Designing a nanobody against a putative death-on-curing protein

The starting design is a 113-residue nanobody that sits against helices of its target, a putative death-on-curing protein from Bacillales. All three of its binding loops (CDR1, CDR2 and CDR3) touch the target, as does part of its framework. The structures and outcomes described here all come from computer prediction, and binding has not been measured.

Target sequence, possibly one domain of the protein: MVYYLTAEEIIFLHYTIMEMYDDAEQAGIKFPDKFAWMLERPKTKLFGEEQFPSIIEKACCYYHSIATGHIFHNGNKRTALAVFVTFLDLNGYELTMTNKEAEDFTVYLAEDAKFRGNDCIQHLVRELKDYIRPIQKQKE

Starting nanobody: DVQLQASGGGSVQAGGSLRLSCVASQNISSLYTMGWYRQVPGSQRERVALITSLSTIYAGSVEGRFTISRDNAKNSIYLQMNNLKPEDSAVYYCRANNGNTYWGQGTQVTVSS

Predicted complex (target, then binder):
């Protein structure tokens, strides 16, 4: 049902992004424990209940963890956006922001204090839900 | 902006094979996902196959019969369609995502019984 990204897929995407921006020498995982937590976060259950049951919530888990967690030596924002969009796409959704809008939002996510604390995923979902839709049909 | 050109459609008898091609206007290694969708007139587009750098995903109705592949050197993805059935008849569209969504022009596949 849900297509979760594997560690191998995220690492490959990270290195691809870093090579694309001619930054491959600064690629790689900086904090392996944070990387491992990022992989498991969208699957979080408390008392048998999924904490992030929707595709959008799960996508925001990846996006938030990578953008704010300093998981990689460099390229965290670019990797976060690429992982976010890839997860959405694999699960039948698309982000409707332009590249510029998405890049600016990623900086905002990484820097703004509202995305710290217990409800950060809910805040992120609230701001992004109107820009995430099922993959486009024949005509809108 | 990414431009996509789909080709390789045509008419075949049931049980036959076709290979679709989709050429991108920029290096496909910069695209997060690519894939094929199909549409019968009056219906919604359905996802047929997706490819990332490491993974492929197929619709259940085509799994085992269709194979998506990529060739970075030619900036192309392909859909090898084997054991074609009349219900596979549709317009096939190539799609790509790099943060934005791009669609190619359709290519018609017609499978006669």

Residues are numbered sequentially along each chain, not by an antibody scheme. CDR1 meets a hydrophobic patch formed by target I17, A82 and V85, while CDR2 lies along target E9, F12 and L90. Binder T33, R47 and R95 converge on target D89. Each candidate is made from the best design so far and compared with it.

What does S55F do in CDR2, where the binder's serine hydrogen-bonds to target E9?

Prediction: The candidate scores below the starting design and cannot be placed reliably on the target. Phenylalanine has no hydroxyl to offer the glutamate, which may explain the loss.

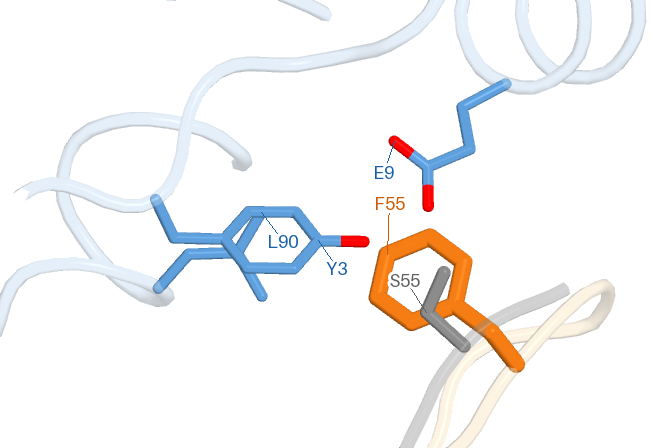
S55F near target Y3, E9 and L90, with the old side chain in gray, the new one in orange and target residues in blue. Throughout, dashed lines are the polar contacts of just the one model drawn; the description keeps to bonds found in a majority of the models.

How does Y32Q fare in CDR1, where the tyrosine rests against target I17, A82 and V85?

Prediction: It is a far poorer predicted binder, with no dependable binding position. A polar amide is probably a bad substitute for an aromatic ring on this hydrophobic patch.

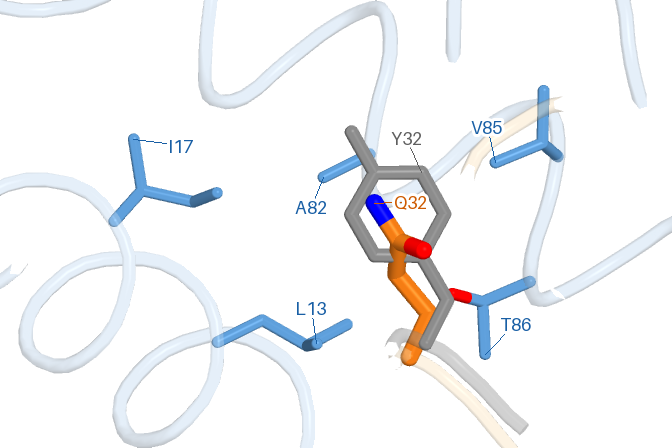
Y32Q among target L13, I17, A82, V85 and T86.

Binder L54 in CDR2 lies against target E8 and E9. What comes of L54K?

Prediction: The replacement is predicted to be neutral and is not kept. Lysine touches the same glutamates, and binder T52 gains a hydrogen bond to target E9. No salt bridge appears, so simply putting a positive charge near these acids seems to add little.

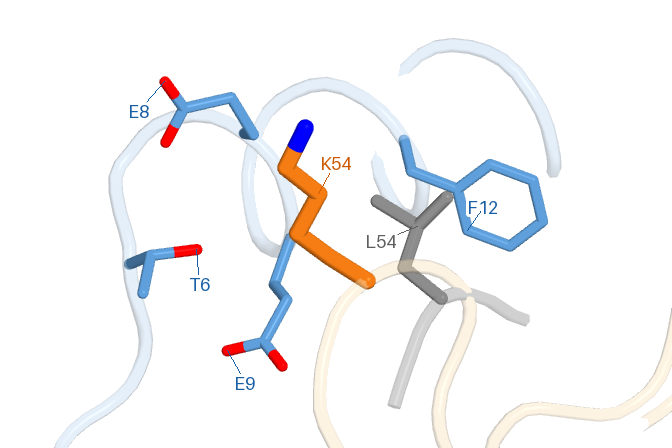
L54K beside target T6, E8, E9 and F12.

What happens with R95Q in CDR3, where the arginine forms salt bridges with target D89 and E94?

Prediction: The candidate scores far below the starting design, and its placement is uncertain. Glutamine is shorter and uncharged, so the loss of charge pairing is the likely cause.

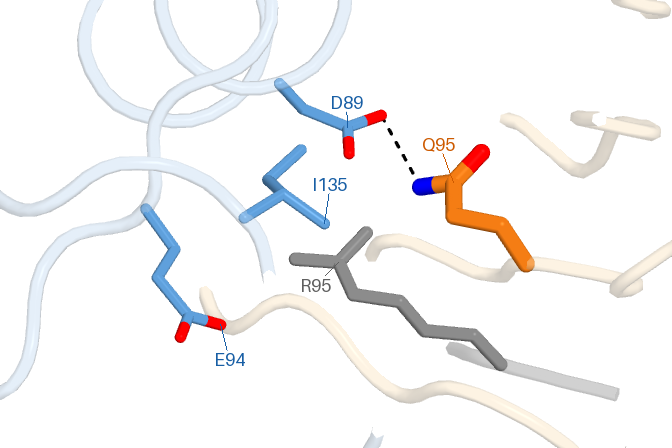
R95Q with target D89, E94 and I135.

What does Y32M do at the CDR1 tyrosine that covers target I17, A82 and V85?

Prediction: It gives a better predicted binder and becomes the best design so far. Methionine contacts target L13, T16, I17 and A82, suggesting that a flexible, nonpolar chain fits this helical surface better than a rigid ring. Elsewhere, binder R47 gains a backbone-to-backbone hydrogen bond with target I135 and a hydrogen bond to Q136, and binder N97 gains one to target T86. Binder L54 loses its contact with target E8, and binder S55 its bond to target E9.

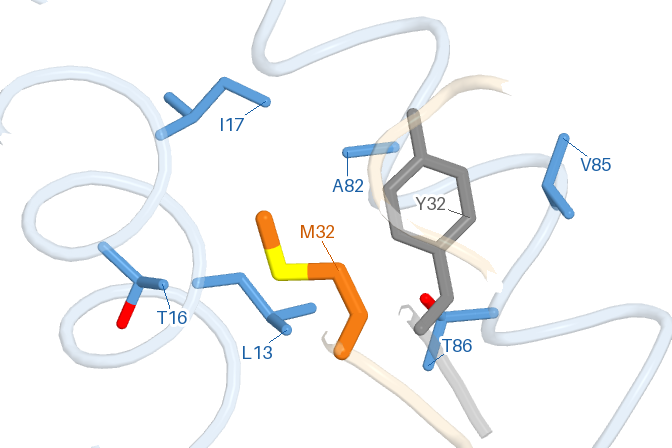
Y32M among target L13, T16, I17, A82, V85 and T86.

Binder T101 in CDR3 makes a backbone hydrogen bond to target N99. How does T101V fare?

Prediction: It scores above the best design so far and is carried forward with Y32M. Valine, similar in shape but without the hydroxyl, keeps the same backbone bond. The contacts do not explain the gain.

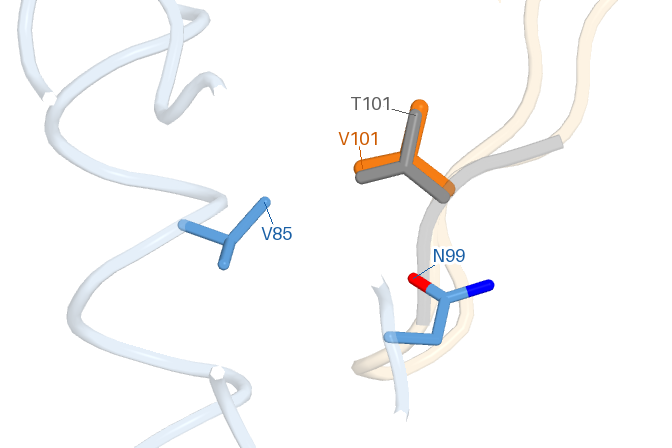
T101V near target V85 and N99.

What follows from L54I, at the CDR2 leucine that now touches target E9?

Prediction: The replacement is predicted to be deleterious. Isoleucine still meets target E9, but framework residue E46 of the binder loses contact with target K137. Branching closer to the backbone may shift how the nanobody sits, though the local contacts show no clear cause.

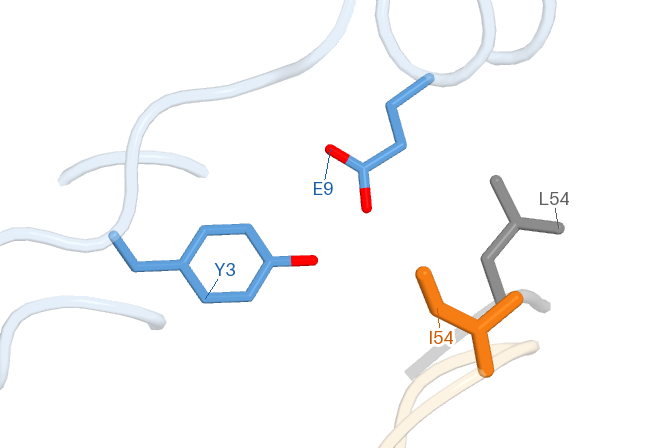
L54I beside target Y3 and E9.

Binder G99 in CDR3 only grazes target L81, A82 and V85. What does G99Q do?

Prediction: The candidate is a much poorer predicted binder, and no reliable complex emerges. There may be no room for a side chain here, or the loop may need a backbone shape that glycine adopts most easily.

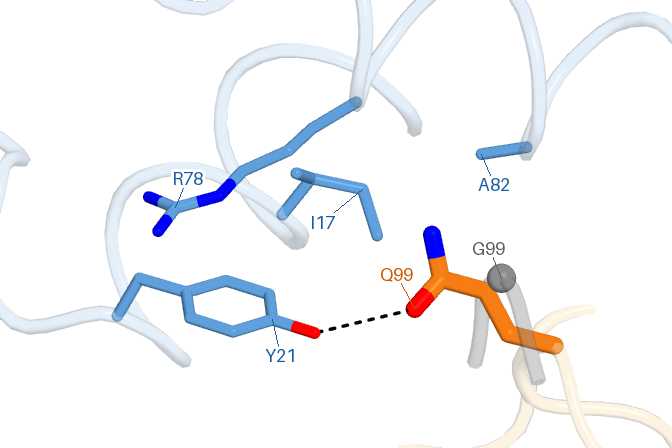
G99Q with target I17, Y21, R78 and A82.

What about M32Y, which returns tyrosine to the CDR1 position where methionine contacts target L13, T16 and I17?

Prediction: It scores below the best design so far, so methionine stays. The ring touches target L13, T16 and A82 but not I17, and binder N100 loses a hydrogen bond to target E103. The bulkier residue may disturb the seating of CDR3.

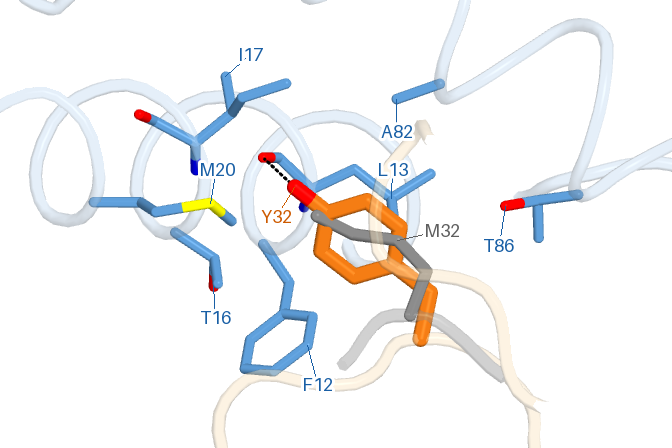
M32Y among target residues including L13, T16, I17 and A82.

Binder N97 in CDR3 rests on target V85 and hydrogen-bonds to T86. What is the effect of N97Y?

Prediction: It is predicted to be strongly deleterious, leaving the binding position unresolved. A large ring probably cannot fit where the small amide makes its hydrogen bond.

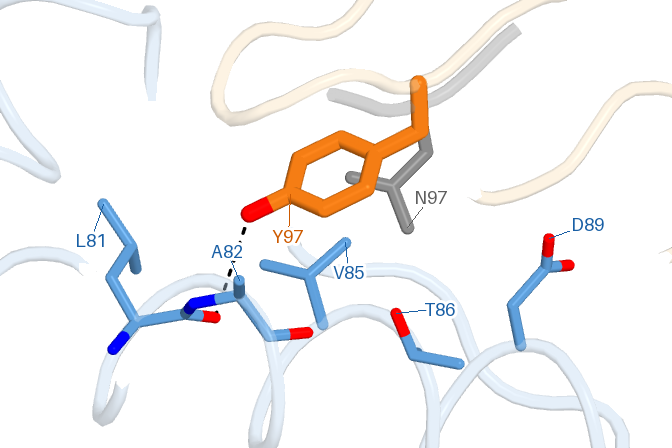
N97Y near target L81, A82, V85, T86 and D89.

How does T33H fare in CDR1, where the threonine hydrogen-bonds to target D89?

Prediction: The candidate scores far below the best design so far and has no trustworthy placement. Histidine can form hydrogen bonds, but its ring is probably too large to reproduce the geometry of the threonine hydroxyl.

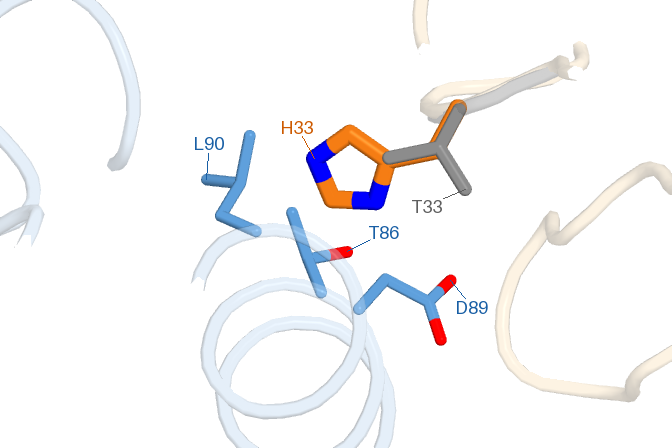
T33H laid onto the earlier design's pose, with target T86, D89 and L90.

And what of T33Y, replacing the same hydrogen-bond partner of target D89?

Prediction: This is also a far poorer predicted binder that cannot be positioned reliably. Tyrosine has a hydroxyl but holds it much farther from the backbone. Together, the two replacements suggest that this site needs a small residue.

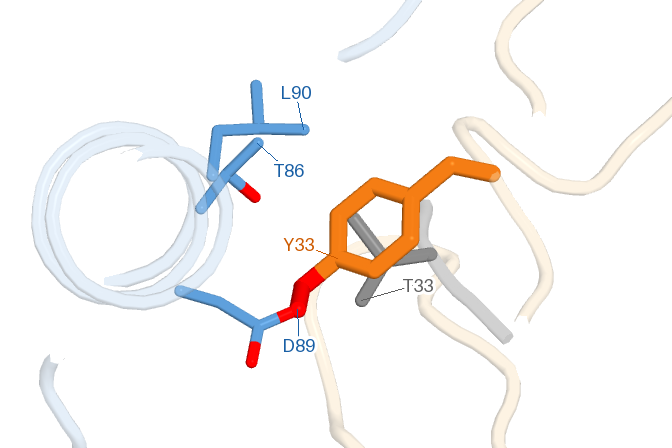
T33Y beside target T86, D89 and L90.

What does R95N do in CDR3, where the arginine now forms a salt bridge with target D89?

Prediction: It is predicted to be highly deleterious, and the arrangement of the complex is uncertain. Both neutral amides tried here fare badly, which points to a need for arginine's charge, its reach, or both.

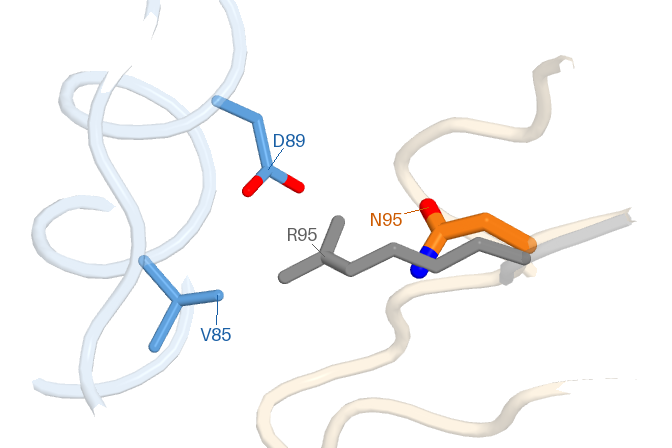
R95N laid onto the earlier design's pose, with target V85 and D89.

Binder S53 in CDR2 sits against target F12. What happens with S53M?

Prediction: The candidate scores far below the best design so far. Methionine touches target E9 as well as F12, but binder L50, I57 and N97 lose their respective contacts with target D89, L90 and V85. The longer side chain may prop the two surfaces apart.

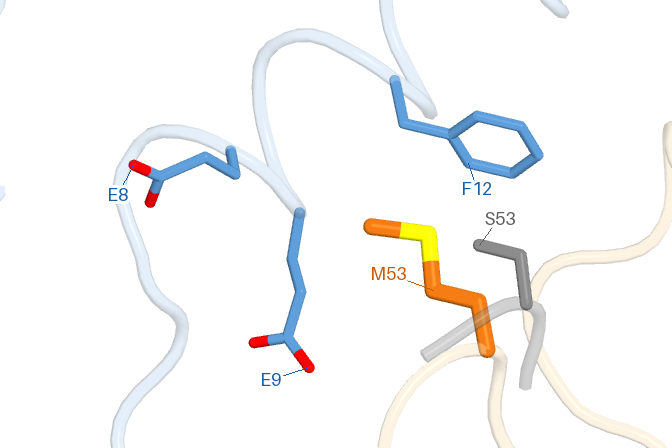
S53M near target E8, E9 and F12.

What comes of I57R in CDR2, where the isoleucine leans on target L90?

Prediction: The replacement is predicted to be beneficial and joins Y32M and T101V in the best design so far. Arginine only brushes target Y3 and L90, so direct contacts do not account for the improvement.

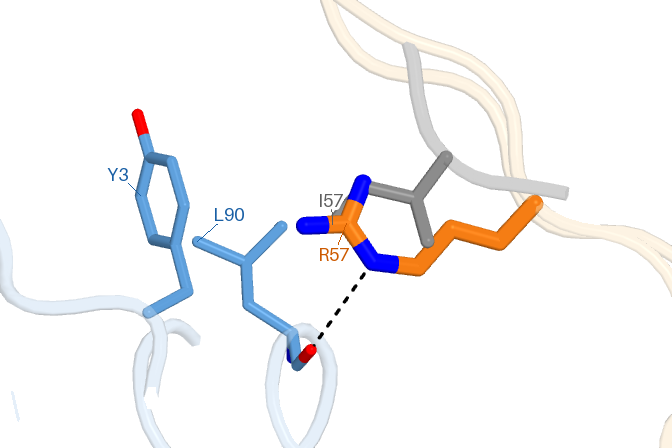
I57R beside target Y3 and L90.

With I57R in place, how does G99Q fare at the CDR3 glycine that lightly contacts target L81, A82 and V85?

Prediction: It is again a far poorer predicted binder without a dependable placement. The repeat supports the idea that tight space or loop shape calls for glycine.

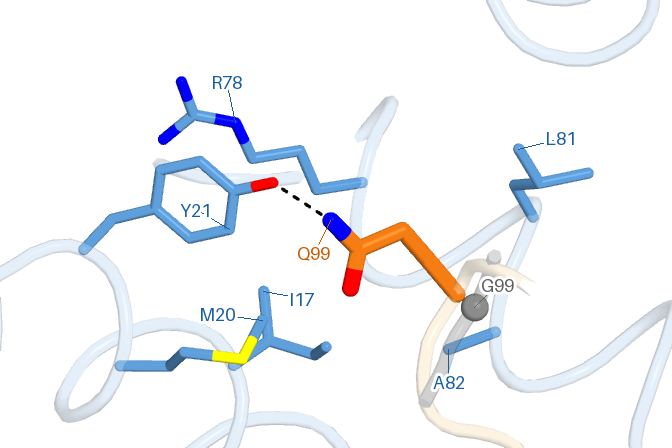
G99Q among target I17, M20, Y21, R78, L81 and A82.

In this same background, what does M32Y do where the CDR1 methionine meets target L13, T16 and I17?

Prediction: It scores far below the best design so far. Tyrosine keeps those contacts, adds target A82 and hydrogen-bonds to the backbone of target L13, yet binder N100 again loses its bond to target E103. Extra local contacts seem not to make up for a poorer fit elsewhere.

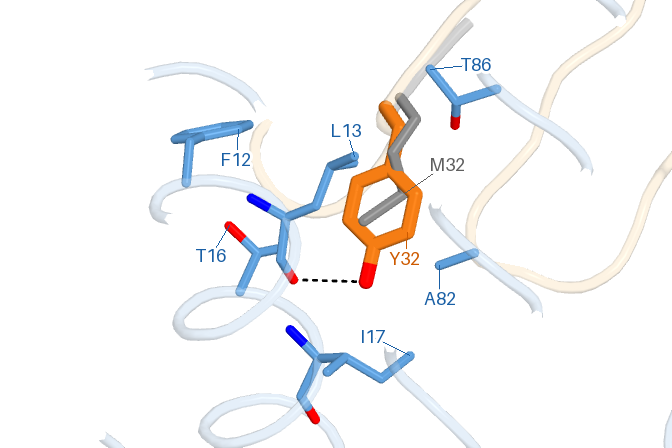
M32Y with target F12, L13, T16, I17, A82 and T86.

What is the effect of N97T, at the CDR3 asparagine that touches target V85 and hydrogen-bonds to T86?

Prediction: It is predicted to be strongly deleterious. Threonine keeps the contact with target V85 but not the bond to T86. Binder M32 trades target I17 for F12, binder S30 leaves target M20, and binder R47 loses its backbone pairing with target I135. Since both threonine and tyrosine fare badly here, asparagine's particular length and amide geometry probably help to seat the nanobody.

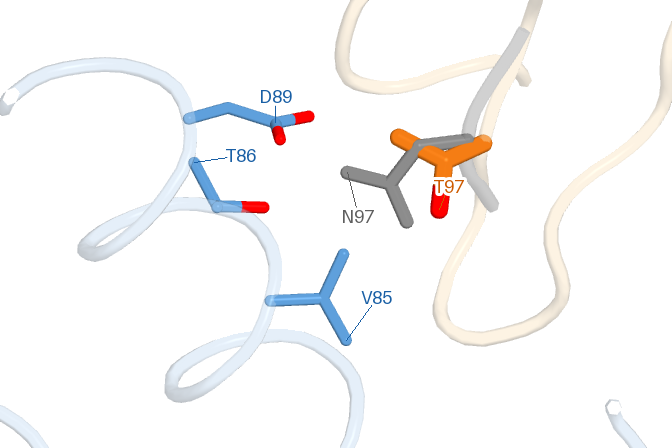
N97T near target V85, T86 and D89.

The best design overall carries Y32M, T101V and I57R. It is a far better predicted binder than the start, and its interface is modelled with confidence.

Final nanobody: DVQLQASGGGSVQAGGSLRLSCVASQNISSLMTMGWYRQVPGSQRERVALITSLSTRYAGSVEGRFTISRDNAKNSIYLQMNNLKPEDSAVYYCRANNGNVYWGQGTQVTVSS

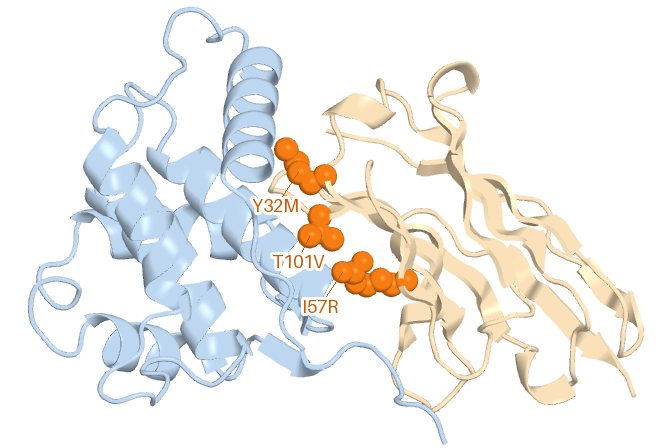
The final complex, with the target in pale blue, the binder in pale orange and the side chains changed by Y32M, T101V and I57R as orange spheres.

For this target, the predictions favor a closely fitted polar core. It consists of a long, positive side chain at binder R95 and a small hydroxyl at T33, both directed at target D89, and an amide at binder N97 bonded to target T86. Beside the core, they favor flexible, nonpolar methionine at binder position 32 against target L13, T16 and I17. Further hydrogen bonds run from binder R47 to target D89, I135 and Q136, and from binder N100 to target E103, though neither binder position is tested by replacement. Valine at binder position 101 and arginine at 57 are also preferred, for reasons the contacts leave open.

The replacements to avoid in the binder, according to the predictions, are neutral amides at 95, rings at 33, glutamine or tyrosine at 32, and tyrosine or threonine at 97. Leucine at 54 is not improved on by lysine or isoleucine, and the small residues S53, S55 and G99 are favored over every larger side chain tried in their place.